The site on this L,D-transpeptidase catalytic domain-containing protein from Methylocystaceae posed a problem of mixed chemistry. Nonpolar side chains lay among glutamates and exposed backbone groups, so a binder had to cover greasy surface without leaving polar atoms short of partners.

Target: MWKFLAQNRLAARIGLTFIIASCELVSPVYATVLIEVDLSRQRMFVHASKVNYNWPVSTARSGYETPAGDYEPIALERMHYSQKYDNAPMPYSIFFYGGYAIHGSNEIRSLGRPASHGCIRLSPGNAKLLYEMVELEGALISITGVPPSNSYHESESGRGKSGSQRAGVVDEGMEVFAPDF

Starting design, a 92-residue helical minibinder: MSEEELEELAERVMEEVFRERFPEIPDISEEEFMYRAFYYNSRMMLREVLRRREENGNGNGDLSEEELRELFRERLERVADQLGDFYRSFYQ

Computed backbone of the complex, before any changes:
Amino acid sequence: MWKFLAQNRLAARIGLTFIIASCELVSPVYATVLIEVDLSRQRMFVHASKVNYNWPVSTARSGYETPAGDYEPIALERMHYSQKYDNAPMPYSIFFYGGYAIHGSNEIRSLGRPASHGCIRLSPGNAKLLYEMVELEGALISITGVPPSNSYHESESGRGKSGSQRAGVVDEGMEVFAPDF
Amino acid sequence: MSEEELEELAERVMEEVFRERFPEIPDISEEEFMYRAFYYNSRMMLREVLRRREENGNGNGDLSEEELRELFRERLERVADQLGDFYRSFYQ
């Protein structure tokens, strides 16, 4: 039942992947997308039946938290509008815990470092791709590590705003696009 | 049990749990969101059941209808708990 998949996700990520590959060398009919978010590296590793991806992400900045742990998607919304952040768009939202989601963001420049209020940001194209795979195949999500200091946010707040269309203005735009957390 | 019968069972259990846990949702868009979440999870449970049948060789024909109902119900009850908490934080 769900227990053997849910209770051992970290060990299952390493051991189950090898066991599945060993026991089902022929294509399994019902593959599950494995999503590994490394808070320390600000990267997402996606393991699907025919592809592997390594994508930059942006998770919670200093003062907020993207909760580490093992999750499964709870709900999918192709377009979600954040109630907390003035109806900010969250395209291709994959909710996994409370109001936390993986979603697309137009703020490409912040990818690779912590900049959100708690959600996991992807480029819009990567979010669309992930959403479509997850919608069909489901997912297991593992979030590990400890985020680096958010020098981007601290630098912005301690100095004049990054200029035109730069991180300063874009940071406020990213907060508008941030999830309900 | 055939795949068609499993799909019908999963749908019935989904509808039962949804009505029990969310008997009245005043906003139609909220109800649609909750229903879509249940539908997604019901389909993932169905895929898991079918996957187990393939891994066990001649399938999971040994699971009774009652055992399958409980399997689907257990997942959907957890989803309902998570959606209850998520929904409050989502609209609060």

All structures and outcomes here are model-based predictions, untested by experiment. Each design was made from, and compared with, the best one so far, called the parent.

## Design 1

Arginine 52 to leucine, glutamate 54 to alanine and aspartate 85 to glutamate were together predicted to be favorable, and this design became the parent. The binder's Glu54 had packed on target Tyr30, which alanine only grazed. Positions 52 and 85 had no steady target contact before or after. The pose shifted, but the contacts did not explain the gain.

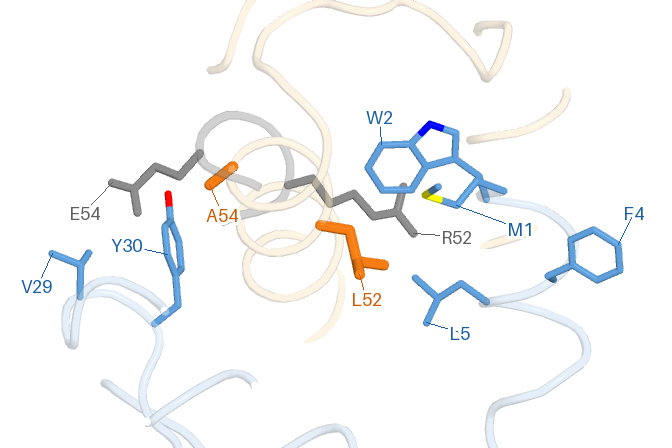
Arginine 52 to leucine and glutamate 54 to alanine near target Trp2, Leu5 and Tyr30, with old side chains gray, new ones orange and target residues blue. In every panel, a dashed line is a polar contact in that particular model; only those that persist from model to model count as bonds in the text.

## Design 2

The leucine 52 to glutamine variant was predicted to bind far less tightly than the parent, and it had no reliable pose. Leu52, in the binder's second helix, had made no steady target contact, so no lost interaction accounted for the result.

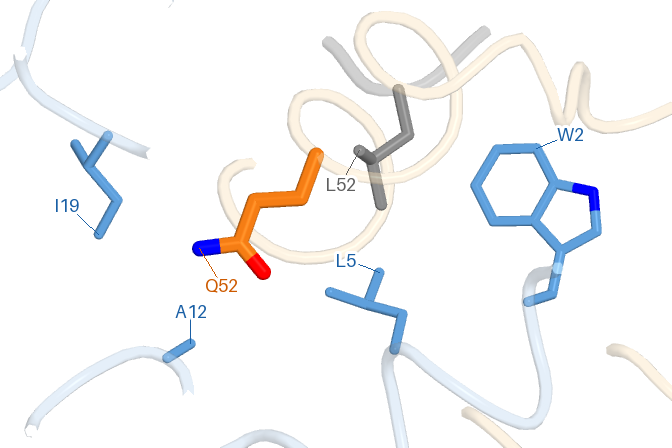
Leucine 52 to glutamine, with target Trp2, Leu5 and Ile19.

## Design 3

With phenylalanine 33 to isoleucine and asparagine 41 to arginine, predicted affinity was severely compromised, and the binder could not be placed with confidence. Its Phe33 had packed on target Ala75, Glu77 and Phe95, while Asn41 had hydrogen-bonded to the backbone of target Ile74. Isoleucine lacks the ring's broad face and arginine is much longer than asparagine, so either could have spoiled the fit.

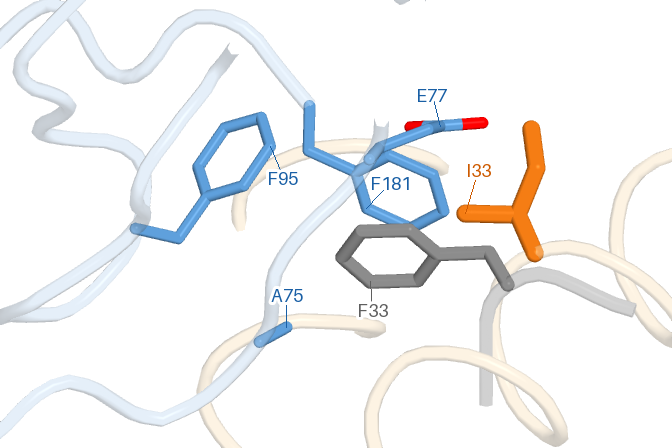
Phenylalanine 33 to isoleucine, with target Ala75, Glu77 and Phe95.

## Design 4

The computed consequence of tyrosine 40 to histidine, leucine 71 to isoleucine and phenylalanine 90 to asparagine was greatly weakened binding, with no dependable pose. The binder's Tyr40 had rested on target Pro73 and Leu76, and its Phe90 on target Phe181; Leu71 had no steady contact. Smaller, more polar replacements may have covered both nonpolar patches poorly.

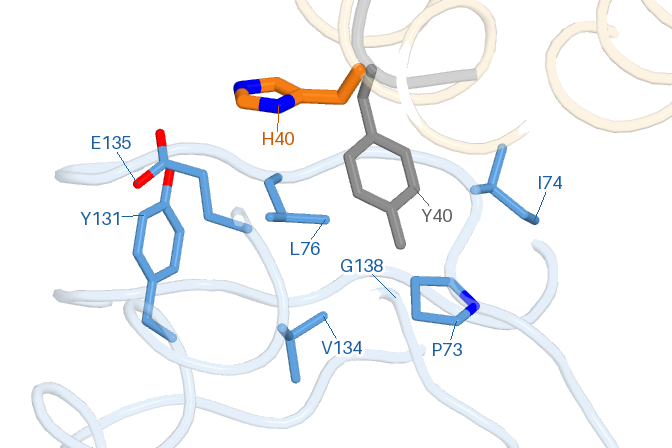
Tyrosine 40 to histidine, with target Pro73, Leu76 and Val134.

## Design 5

In silico, the affinity of the arginine 75 to tyrosine variant fell far below the parent's, and its placement was uncertain. Arg75, in the binder's third helix, had formed a salt bridge with target Glu72. Neutral tyrosine could not supply that charge pairing, a plausible cause of the decline.

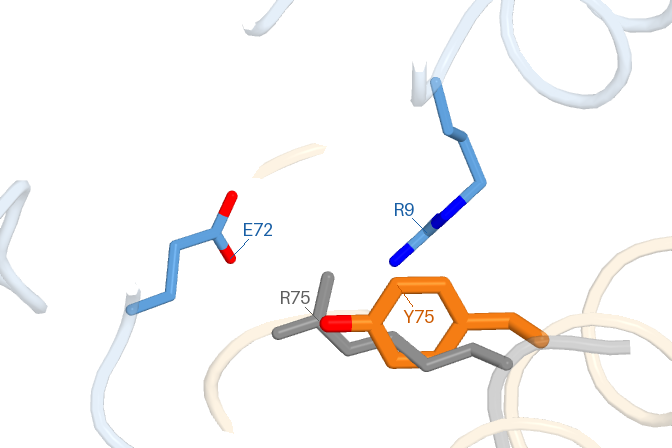
Arginine 75 to tyrosine, with target Arg9 and Glu72.

## Design 6

Alanine 37 to serine with phenylalanine 90 to arginine was predicted to be strongly unfavorable, and no clear pose emerged. The binder's Ala37 had packed against target Ala75, and its Phe90 against target Phe181. Both substitutions brought polarity to nonpolar contacts, though their effects could not be separated.

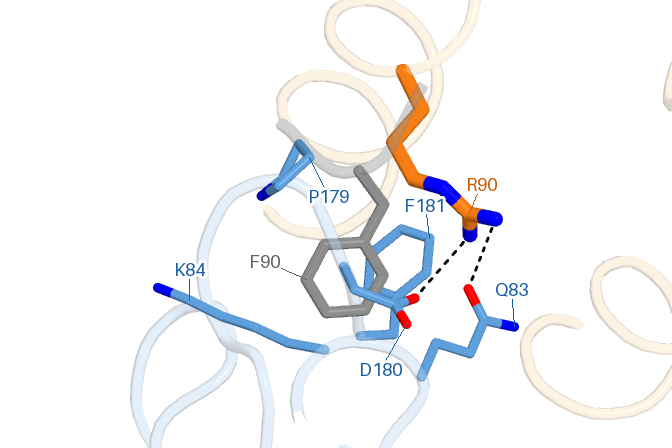
Phenylalanine 90 to arginine, with target Gln83, Asp180 and Phe181.

## Design 7

The arginine 36 to methionine variant was expected to bind less tightly than the parent. The binder's Arg36 had formed a salt bridge with target Glu77 in the starting design, but had no steady contact in the parent; methionine had none either. The pose shifted, and the contacts left the loss unexplained.

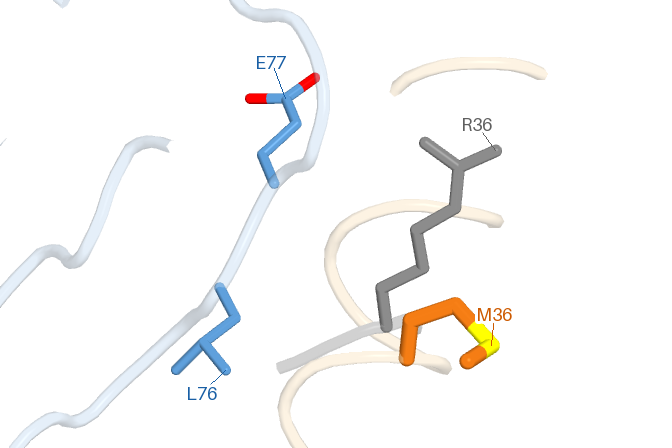
Arginine 36 to methionine, with target Leu76 and Glu77.

## Design 8

For aspartate 62 to serine, modelled affinity was badly compromised and the pose became unreliable. Asp62 lay in a binder loop without steady target contact, so the interface offered no explanation.

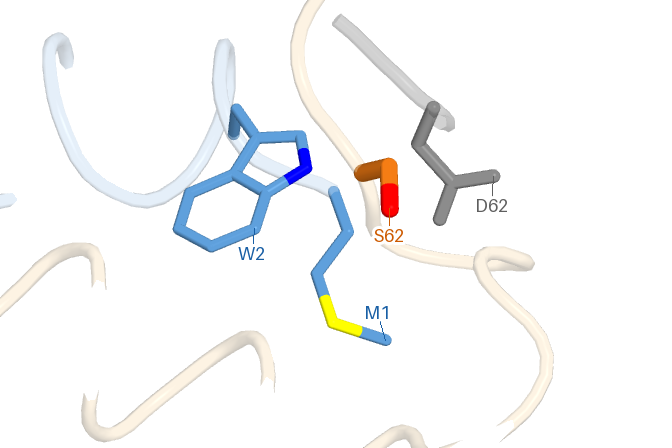
Aspartate 62 to serine, with target Met1 and Trp2.

## Design 9

The predicted consequence of tyrosine 40 to phenylalanine and asparagine 41 to methionine was much weaker binding, without a trustworthy pose. Phenylalanine retained the ring that had packed on target Pro73 and Leu76 but lacked the hydroxyl. Methionine could not reproduce the amide's hydrogen bond to the target's Ile74 backbone, a possible culprit that was never tested alone.

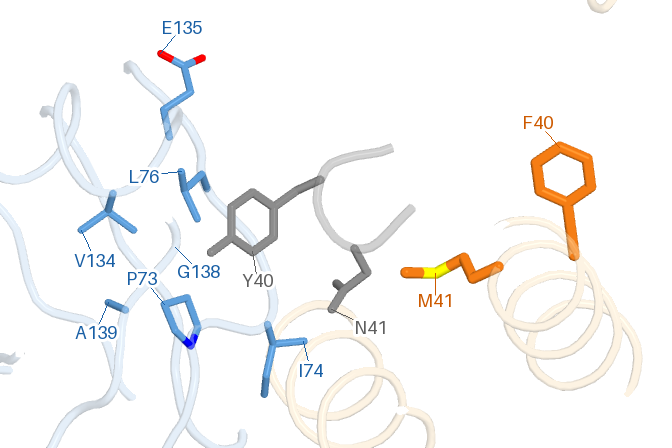
Tyrosine 40 to phenylalanine and asparagine 41 to methionine, with target Pro73, Ile74 and Leu76.

## Design 10

With phenylalanine 33 to tyrosine and alanine 54 to tyrosine, computed affinity declined steeply, and no binding mode was well defined. The first added a hydroxyl to the ring lying on target Ala75, Glu77 and Phe95. The second put a large ring where alanine had just brushed target Tyr30. Either might have crowded the interface.

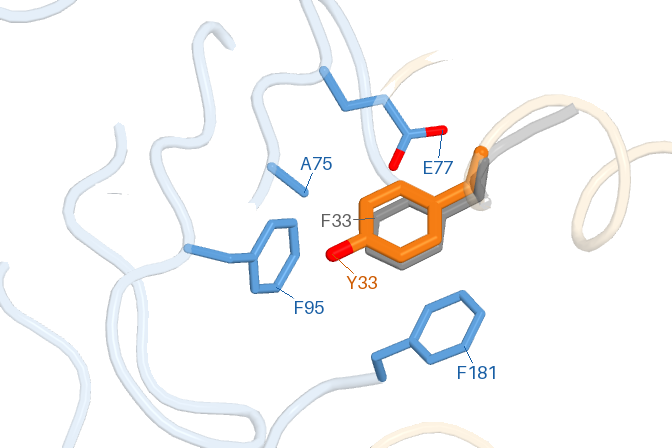
Phenylalanine 33 to tyrosine, with target Ala75, Glu77 and Phe95.

## Design 11

Phenylalanine 86 to leucine was predicted to be strongly favorable, and this design became the parent. Phe86, in the binder's third helix, had touched target Phe95, Gly98, Gly99 and Phe181, whereas leucine kept only Phe95. The pose shifted, and the binder's Phe33 lost its own contact with Phe95. Since the gain came despite these losses, the smaller side chain may have let the helix seat better.

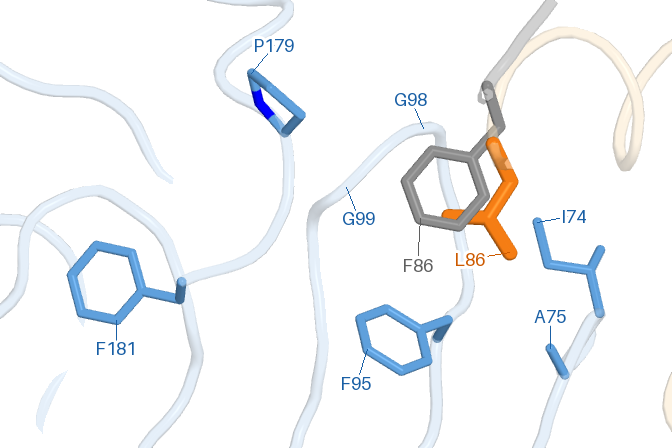
Phenylalanine 86 to leucine, with target Phe95, Gly98, Gly99 and Phe181.

## Design 12

The serine 89 to alanine variant was predicted to bind far less tightly than the parent, and its pose was in doubt. The binder's Ser89 had only skimmed target Gly99 and Asp180. Such marginal contact did not explain why removing a hydroxyl cost so much.

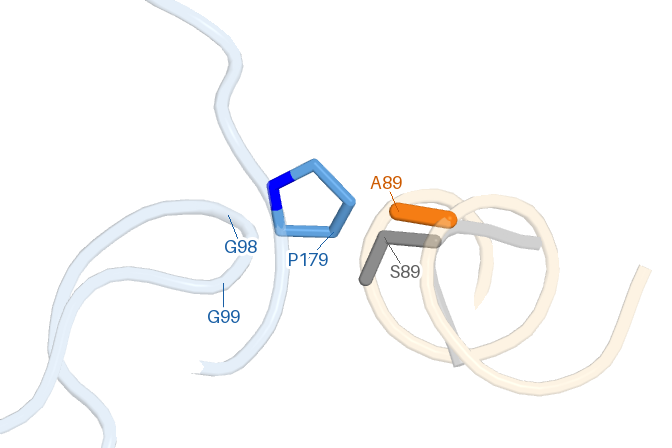
Serine 89 to alanine, with target Gly98, Gly99 and Pro179.

## Design 13

With arginine 47 to valine and arginine 75 to methionine, expected affinity was heavily compromised, and the binder found no settled position. Its Arg47 had packed on target Tyr30 and Glu137 and hydrogen-bonded to the Ala31 backbone, while Arg75 had paired with target Glu72. Neither nonpolar replacement could make those polar interactions, consistent with the earlier loss at position 75.

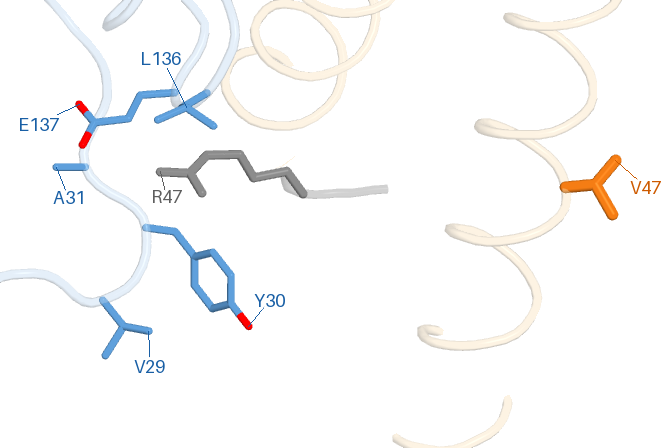
Arginine 47 to valine, with target Tyr30, Ala31 and Glu137.

## Design 14

The modelled consequence of glutamate 3 to leucine and phenylalanine 90 to tyrosine was sharply weakened binding, with an uncertain pose. Glu3, in the binder's first helix, had lightly touched target Tyr30. In this parent, Phe90 packed on target His80 and Phe95, where an added hydroxyl may have lacked room or a partner.

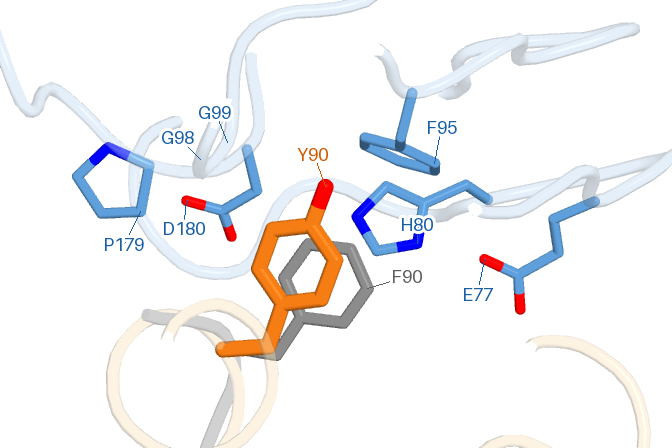
Phenylalanine 90 to tyrosine, with target Glu77, His80 and Phe95.

## Design 15

In silico, leucine 83 to tryptophan with glutamate 85 to tyrosine lowered affinity drastically and left no credible pose. The binder's Leu83 had packed on target Ile74, while Glu85 had no steady contact. Tryptophan may have been too bulky against Ile74, though the tyrosine could also have contributed.

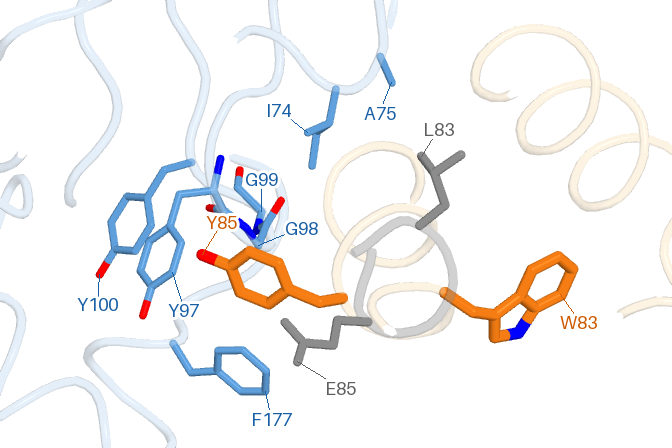
Leucine 83 to tryptophan and glutamate 85 to tyrosine, with target Ile74, Tyr97 and Tyr100.

## Design 16

Tyrosine 40 to tryptophan with phenylalanine 90 to leucine was predicted to be favorable, and this design became the parent. Tryptophan kept the packing on target Pro73 and Leu76, reached Val134 and Gly138, and hydrogen-bonded to the Glu135 backbone, as an indole NH can. Leu90 preserved the contacts with target His80 and Phe95, and the binder's Arg47 gained a hydrogen bond to the target's Glu137 backbone. The indole's reach offered a plausible explanation, but neither substitution was isolated.

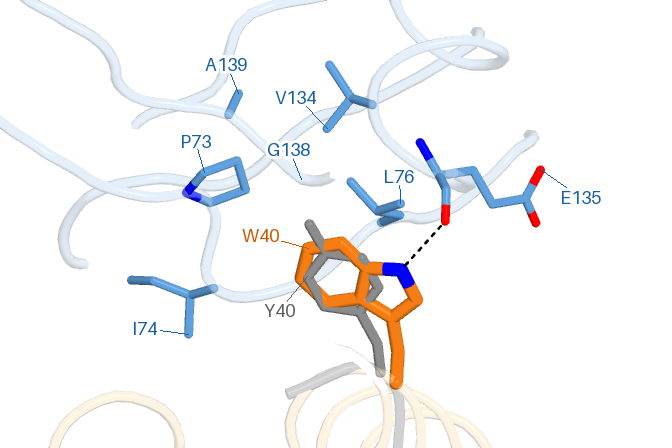
Tyrosine 40 to tryptophan, with target Pro73, Leu76, Val134, Glu135 and Gly138.

## Design 17

The variant combining tryptophan 40 to tyrosine, methionine 45 to alanine and tyrosine 91 to asparagine was predicted to bind less tightly than the parent. Tyr40 held only target Pro73 and Leu76, giving up the extra packing and hydrogen bond. Position 45 had no steady contact either way, and position 91 lost a faint one with target Gln83. The pose shifted, with Leu86 leaving target Phe95 and Leu90 leaving both His80 and Phe95. This fitted a role for tryptophan without proving it.

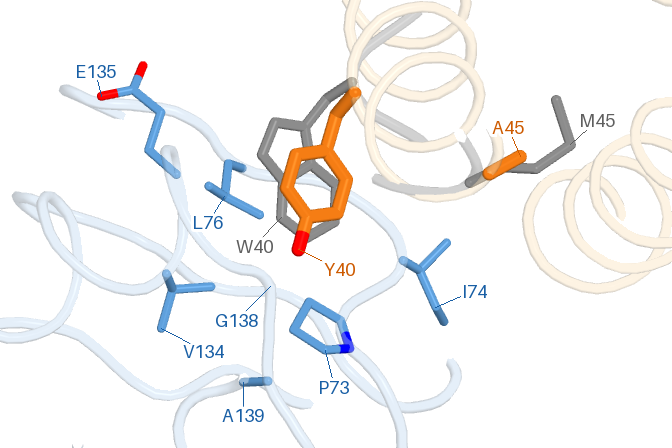
Tryptophan 40 to tyrosine and methionine 45 to alanine, with target Pro73, Leu76, Val134 and Glu135.

## What the predictions favored

Design 16 was the best overall, with a confidently modelled interface and far better predicted binding than the start. It carried Trp40, Leu52, Ala54, Glu85, Leu86 and Leu90.

Final design: MSEEELEELAERVMEEVFRERFPEIPDISEEEFMYRAFYWNSRMMLREVLRLRAENGNGNGDLSEEELRELFRERLERVADQLGELYRSLYQ

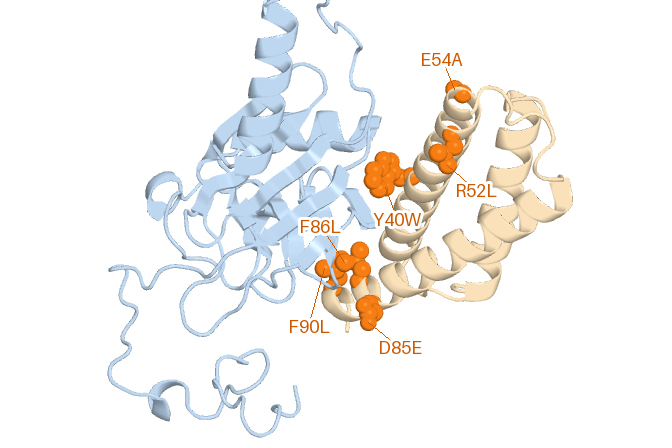
The final complex, with the target pale blue, the binder pale orange and side chains that differ from the start as orange spheres.

Two binder helices carried the interface. On the second helix, the predictions favored Phe33 and a small Ala37 over target Ala75, and a large ring able to donate a hydrogen bond at position 40, spanning target Pro73, Leu76 and Val134. Asn41 and Arg47 supplied polar partners for the target backbone at Ile74 and Glu137. On the third helix, Gln82 and Leu83 covered target Ile74, while leucines at 86 and 90 met target Phe95. Leucine at 86 was the only gain traced to a single substitution.

The predictions argued against polar residues at 37 or 90, extra bulk at 83, and replacing Phe33, Asn41 or Arg47, although that evidence came from combined substitutions. Single substitutions supported keeping Arg36, Leu52, Asp62, Arg75 and Ser89. Most of these had little or no steady target contact when tested, so even apparently peripheral positions could not be assumed free to change.